Client: My target is a copper-binding protein from Alcaligenaceae, possibly one domain of it: MKHSGVKKWAARGAALILATAAAVAAAAPSKPVEGEVRRIDVAAGTITLKHGPIPELELPAITLVYQVRDAGLVADVKPGDKVRFSADRIDGQYTLISITR

My starting nanobody is: QVQLQESGGGLVQPGGSLRLSCAASGRSISGLVASWFRQAPGKEREFVAVAEIPDNDIFYADSVQGRFTVSRDDAKNTVYLQMNSLKPEDTAVYYCAIFDPSSEGSVNSYWGQGTQVTVSS

The two are predicted to dock like this:
């Protein structure tokens, strides 16, 4: 019921015919979404992003603070940048997974 | 703790209108992000509309743009969704949701129990 179609994580062009247990949808990063960088706080390890809805995370269009667990992800971004990013909810916290200008 | 109660759902013919209300209690919603989501049978819950106060941003899903209007009355601690030109595909349970983001990447989110909207001839 959760996601339409085959669980995308398990279906990567694989010839896996394993019917497999209808897996509970595994936690996965969102598909990339467009956003605008509002703030980067290097000391806190966070980035603030304004973006449209993210269905996979049940988020509305909103400005949110995301944890940055890999500081290299944001080394080349600055406030005001228009970006595409993906995120996930890890340990109760919205966390940046990838970001490109 | 915020409790949310939606009302105003019901059965309506295509082309009709309904106004949903979401009464919040336990805490003021002033300064918080107020939004509406909906879930049709067999589908994932999807975003409908949001009023994000700090920037006065109002945003609608494409499927409802021009037909639905979100509003809020913070003095009454209430969020509204005016739904005009309703179509059968708008049939769903509609949920009010309030988001209170933190500076550390967590978000307290509060959801109502939902109100059924059925659009059918």

How does it sit?

Consultant: The structures and binding effects here are presumably sensible estimates from structure prediction, not measurements. Numbering runs sequentially along each chain, without an antibody scheme.

The binder's framework F37 and F47, with V33, V50, F59 and F99 from its CDR loops, cover the target's P53 and its stretch from E58 to I62. Binder R45, D55 and D57 form salt bridges with target E58, R38 and K50, respectively. CDR3 reaches target L64, Q67 and Y94.

Client: What do P101Y, S102M, E104W and V107K do in the binder's CDR3?

Consultant: The mutant comes out behind in the prediction, so the starting design remains the current lead. Y101 keeps proline's contact with target L64, and W104 trades a backbone hydrogen bond to target Q67 for packing on T46, V65 and Q67. But K107 loses valine's hold on target L64 and Y94, M102 finds no steady partner, and the pose shifts.

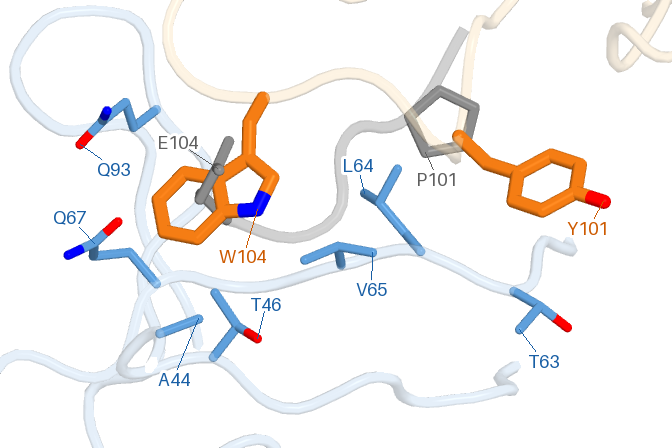
E104W and P101Y near target T46, L64, V65 and Q67, with the old binder laid onto the new pose; old side chains are gray, new ones orange and target residues blue. Only one of the repeated predictions is pictured each time, with dashes for its possible hydrogen bonds; some don't hold up in repeat predictions, and the text doesn't count them.

Client: And S35N in CDR1 with G105Y in CDR3?

Consultant: That pair is disfavored by the calculation. Binder S35 only grazes target P60, whereas N35 hydrogen-bonds to the backbone of target E58. Y105 loses glycine's backbone bond to target Y94, and the binder adopts a different pose.

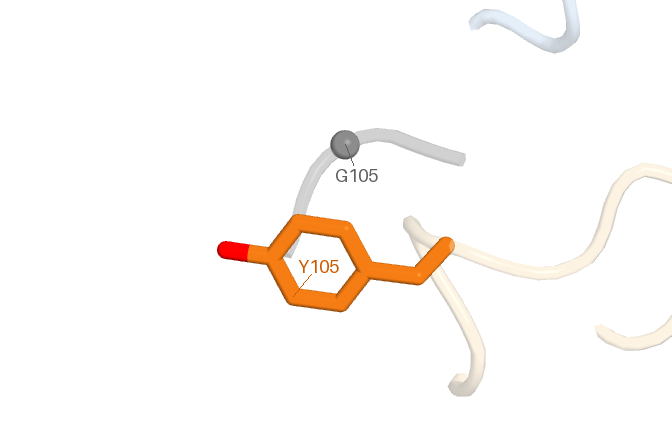
G105Y, with the old binder laid onto the new pose and no target residue close enough to draw.

Client: What about S35A and G105V at those same positions?

Consultant: They come out about level in the prediction, and the current lead stays. A35 packs on target P60, while V105 loses the backbone bond to target Y94. New packing elsewhere, including binder F99 on target L59, may compensate.

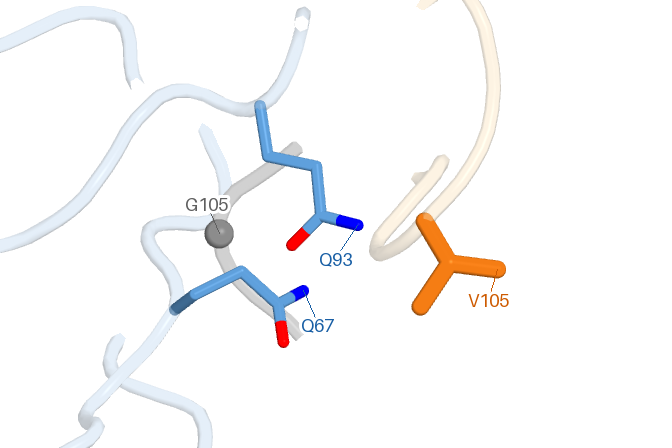
G105V near target Q67 and Q93, with the old binder laid onto the new pose.

Client: Suppose S35E and G105S come with V50T and F59L in CDR2.

Consultant: That mutant underperforms badly in silico, with no reliable pose. In the current lead, binder V50 and F59 cover target P53, P60 and A61. Making that cover smaller or more polar, with a new charge nearby, plausibly hurts, though no single mutation can be blamed.

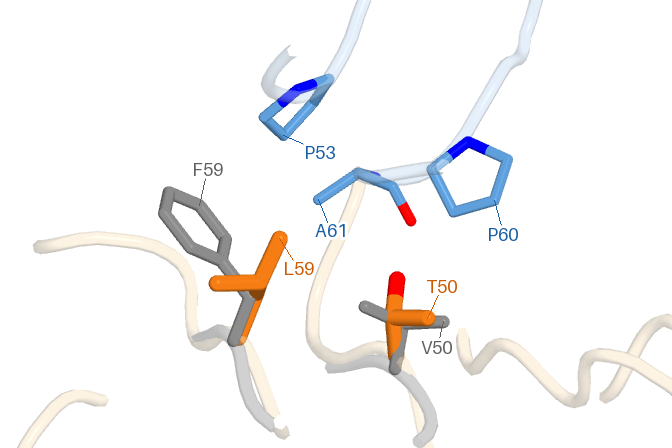
F59L and V50T near target P53, P60 and A61, with the mutant laid onto the earlier pose.

Client: How do F59Y in CDR2 and S109D in CDR3 fare?

Consultant: They come out ahead in the prediction, and this mutant becomes the current lead. Y59 preserves the aromatic ring against target P53 and A61. Where serine had no steady partner, D109 just reaches target R89. Opposite charges may help, but that contact is faint.

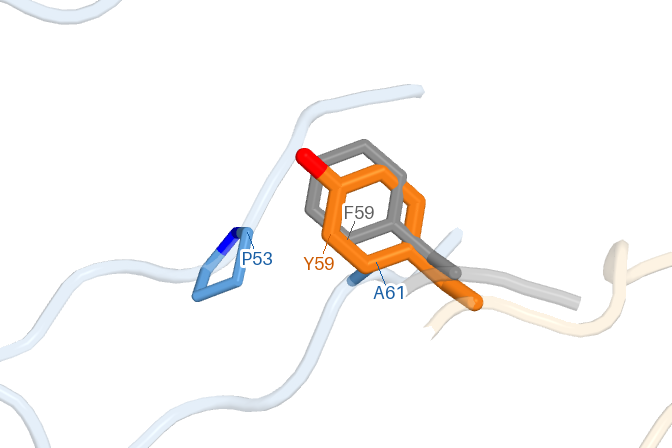
F59Y beside target P53 and A61.

Client: What happens with F99N and P101E in CDR3?

Consultant: They are computed to be strongly unfavorable, and the binder has no dependable placement. In the current lead, its F99 rests on target P60 and its P101 brushes target L64. Polar replacements probably suit this greasy surface poorly.

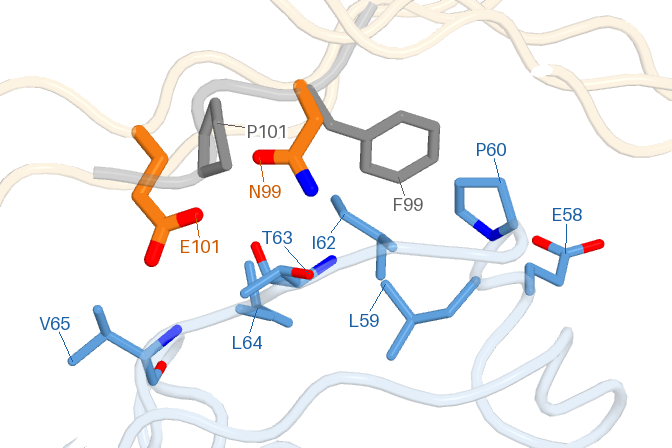
F99N and P101E near target P60, I62 and L64, with the mutant laid onto the earlier pose.

Client: And P101F with E104V?

Consultant: The calculation heavily disfavors them. F101 packs widely, on target L59, I62, L64 and Y94, but V104 loses the backbone bond to target Q67, and binder V107 leaves target L64. Extra packing may not make up for losing proline's restraint on the loop.

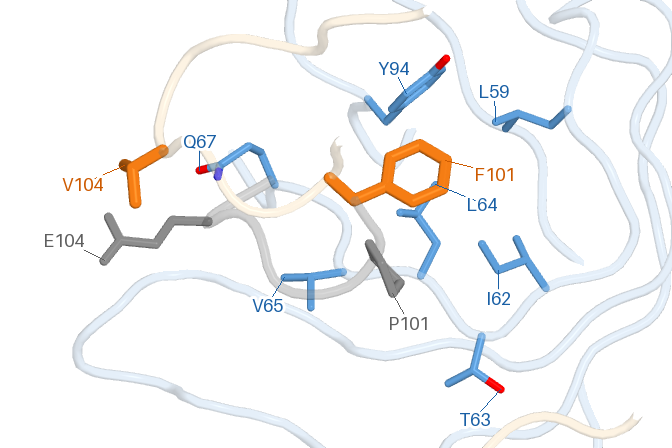
P101F and E104V near target L59, I62, L64, Q67 and Y94.

Client: What about S103N and D109N, both in CDR3?

Consultant: This mutant underperforms in silico. N103 loses serine's light touch on target V65. N109 hydrogen-bonds to target Y94 but lacks a charge to complement target R89, which may be the cost. Binder V107 also moves from target L64 toward R89 and G92.

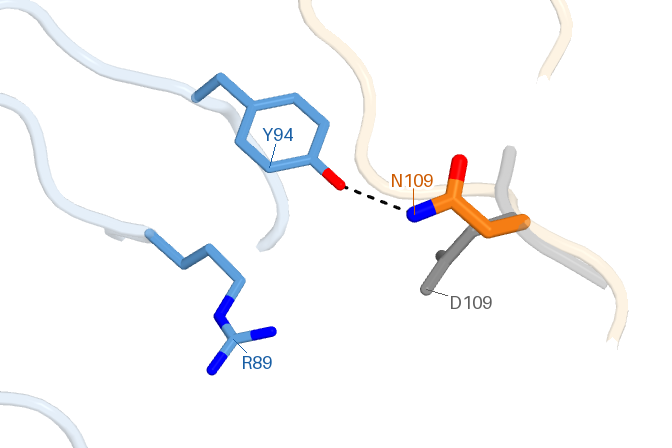
D109N beside target R89 and Y94.

Client: How does N56V in CDR2 do with P101I?

Consultant: It comes out behind in the prediction. V56 still packs on target I62 but cannot make asparagine's side-chain hydrogen bond to the backbone of target T63. I101 packs on target L64, yet binder V107 loses that contact, and binder G105 loses its bond to target Y94.

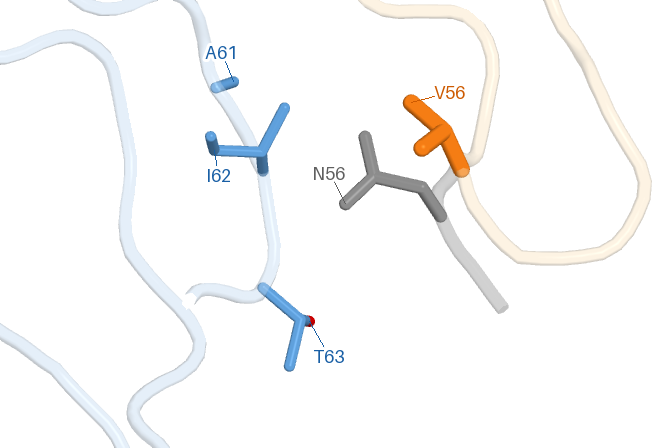
N56V beside target A61, I62 and T63.

Client: And S103P with V107G in CDR3?

Consultant: The calculation favors this pair, making it the current lead. P103 packs on target V65, which serine only grazed. G107 gives up valine's packing on target L64 and Y94 for a backbone hydrogen bond to target R89.

Binder E104 and G105 lose their backbone bonds, but its S106 now bonds to the backbone of target V65, and its D109 to target Y94. A rigid proline and a flexible glycine may together let the loop fit better.

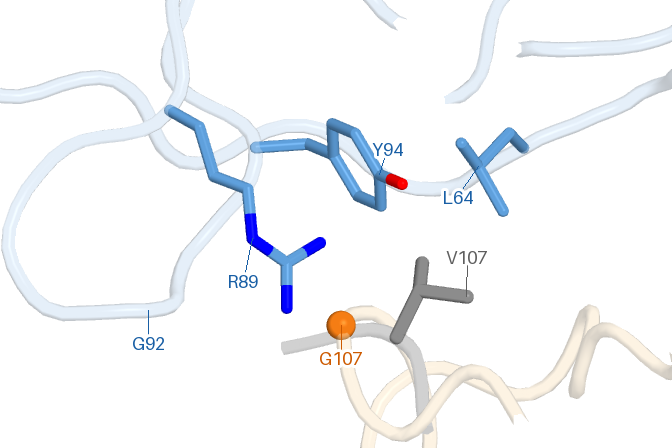
V107G near target L64, R89, G92 and Y94.

Client: What do S102E and G107L do to that loop?

Consultant: They fall far behind in the prediction. E102, like serine, hardly meets target V65. L107 packs on target L64 and Y94 but loses the bond to R89, while binder F99 leaves target L59 and I62. Bulk at 107 may disturb the neighboring packing.

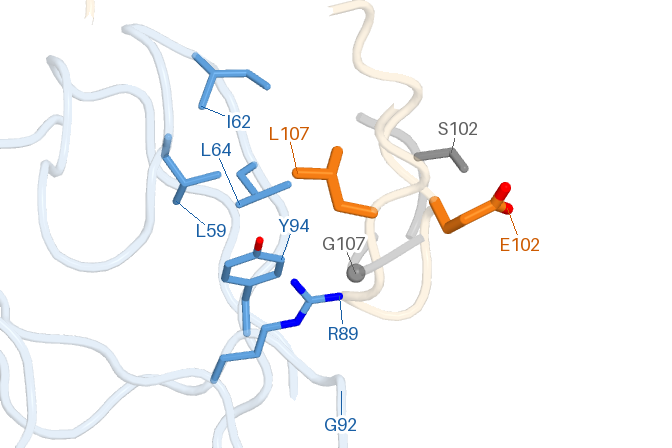
G107L and S102E near target L59, I62, L64, R89 and Y94.

Client: Consider S35G, F99I, G107D and D109G together.

Consultant: The set is computed to be very unfavorable, leaving no trustworthy pose. In the current lead, binder S35 touches target P60, F99 covers target L59, P60 and I62, and G107 and D109 hold target R89, the latter through a salt bridge. Altering both patches probably removes too much support.

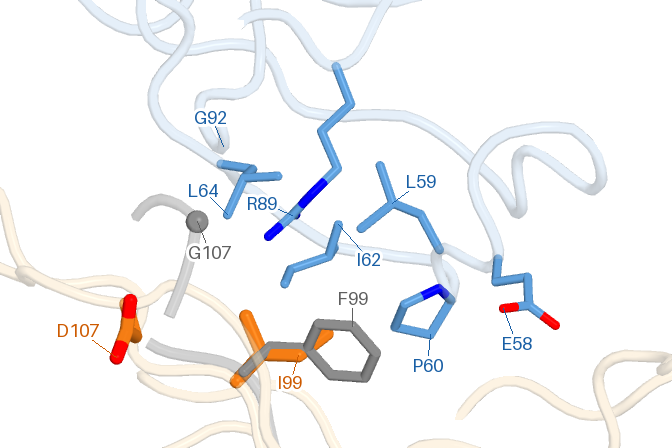
F99I and G107D near target L59, P60, I62 and R89, with the mutant laid onto the earlier pose.

Client: What about S28T in CDR1 with G107V, N108S and D109R?

Consultant: That mutant underperforms by a wide margin in silico. R109 keeps a hydrogen bond to target Y94 but puts a positive charge beside target R89, likely replacing attraction with repulsion. V107 returns to target L64 and Y94, and binder P103 loses target V65. Positions 28 and 108 make no steady contact either way.

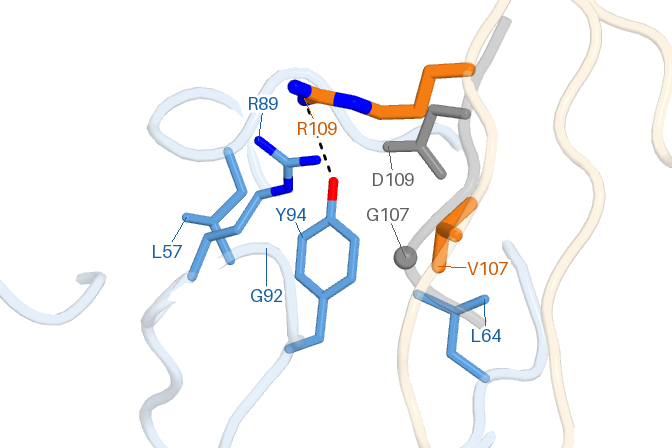
D109R and G107V near target L64, R89 and Y94.

Client: And I53A in CDR2 with F99L, D100I and D109A?

Consultant: These are strongly disfavored by the calculation. L99 reaches only target I62, whereas phenylalanine also covered L59 and P60. A109 loses aspartate's links to target R89 and Y94, and neither A53 nor I100 has a steady partner. The smaller side chains at 99 and 109 are the likeliest causes.

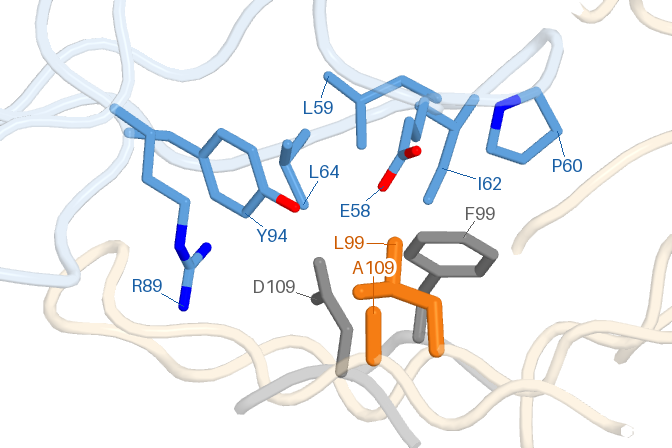
F99L and D109A near target L59, P60, I62, R89 and Y94.

Client: How about V50Y and P101A?

Consultant: They come out far behind in the prediction, without a convincing pose. Binder V50 normally fits against target P60 and A61, where tyrosine may be too large. Alanine could also loosen CDR3, whose P101 skims target T63 to V65.

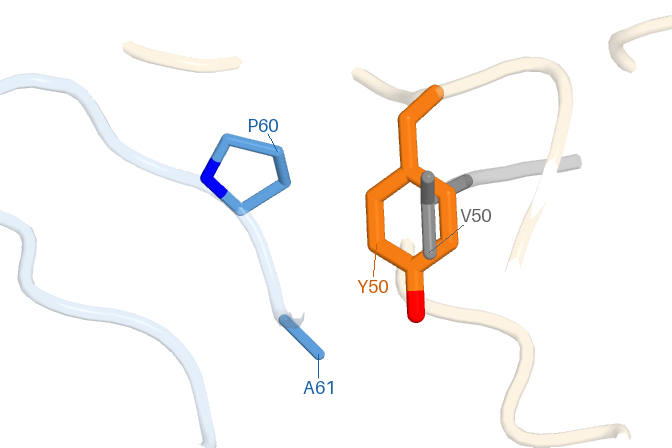
V50Y beside target P60 and A61.

Client: What of A34L, I53S, S102T and N108K, spread across the CDRs?

Consultant: This mutant outperforms in silico and becomes the current lead. T102 brushes target V65 as serine did, and the other positions have no steady target contact before or after. Binder D55 and N56 gain hydrogen bonds with target T63. CDR2 may settle differently, but the mutated residues' own contacts don't explain the gain.

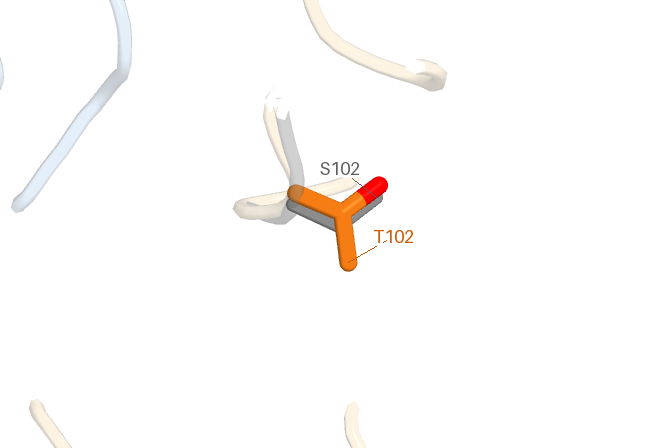
S102T, with no target residue close enough to draw.

Client: And D55P, Y59I, D100N and D109I?

Consultant: They are computed to be highly unfavorable, with no credible pose, so the current lead stands. Proline could disrupt binder D55's backbone bond to target T63, I59 removes the ring against target P53 and A61, and I109 cannot form a salt bridge with target R89. Binder D100 only grazed target L64.

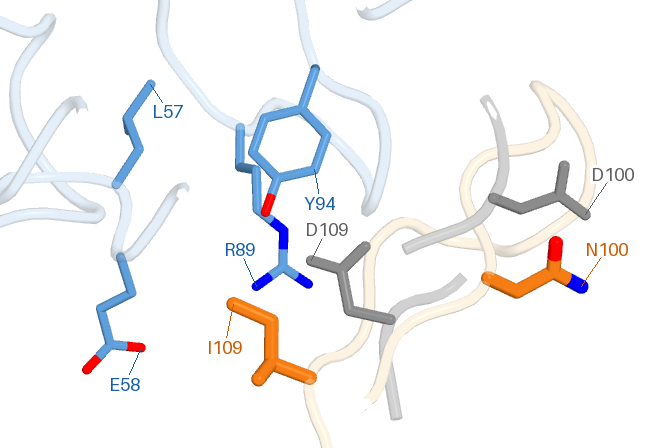
D109I and D100N near target E58, R89 and Y94, with the mutant laid onto the earlier pose.

Client: Which design is best overall?

Consultant: The one carrying A34L, I53S, F59Y, S102T, S103P, V107G, N108K and S109D. It comes out far ahead of the start in the prediction, with a confidently modelled interface: QVQLQESGGGLVQPGGSLRLSCAASGRSISGLVLSWFRQAPGKEREFVAVAESPDNDIYYADSVQGRFTVSRDDAKNTVYLQMNSLKPEDTAVYYCAIFDPTPEGSGKDYWGQGTQVTVSS

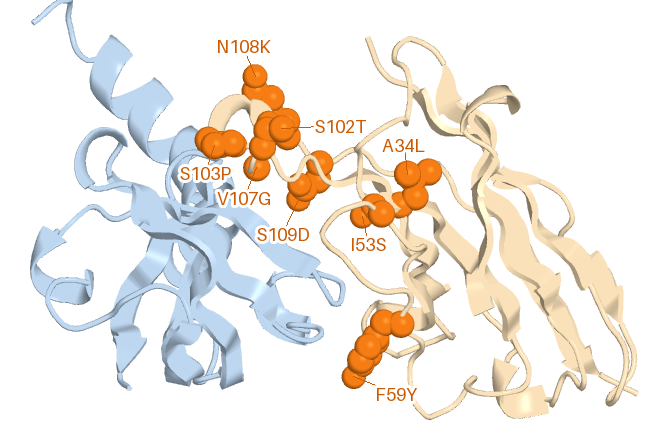
The final complex, with the target pale blue, the binder pale orange and side chains that differ from the start as orange spheres.

Client: So what does this target want from a binder?

Consultant: Mutations always came in groups, so individual preferences are inferences. The predictions favor nonpolar cover over target P53 and L59 to I62, supplied by binder V33, F37, F47, a compact V50, an aromatic ring at 59 and phenylalanine at 99. Around it, they favor polar partners: binder R45 for target E58, D55 and N56 for target T63, and aspartate at 109 for target R89 and Y94. In CDR3, they favor keeping P101, with P103 and S106 against target V65 and G107 bonding to target R89.

They disfavor losing the rings at binder 59 or 99, replacing V50 or P101, restoring a side chain at 107, and removing or reversing the negative charge at 109. Added hydrophobic packing is not enough for better predicted binding when it comes at the expense of these contacts.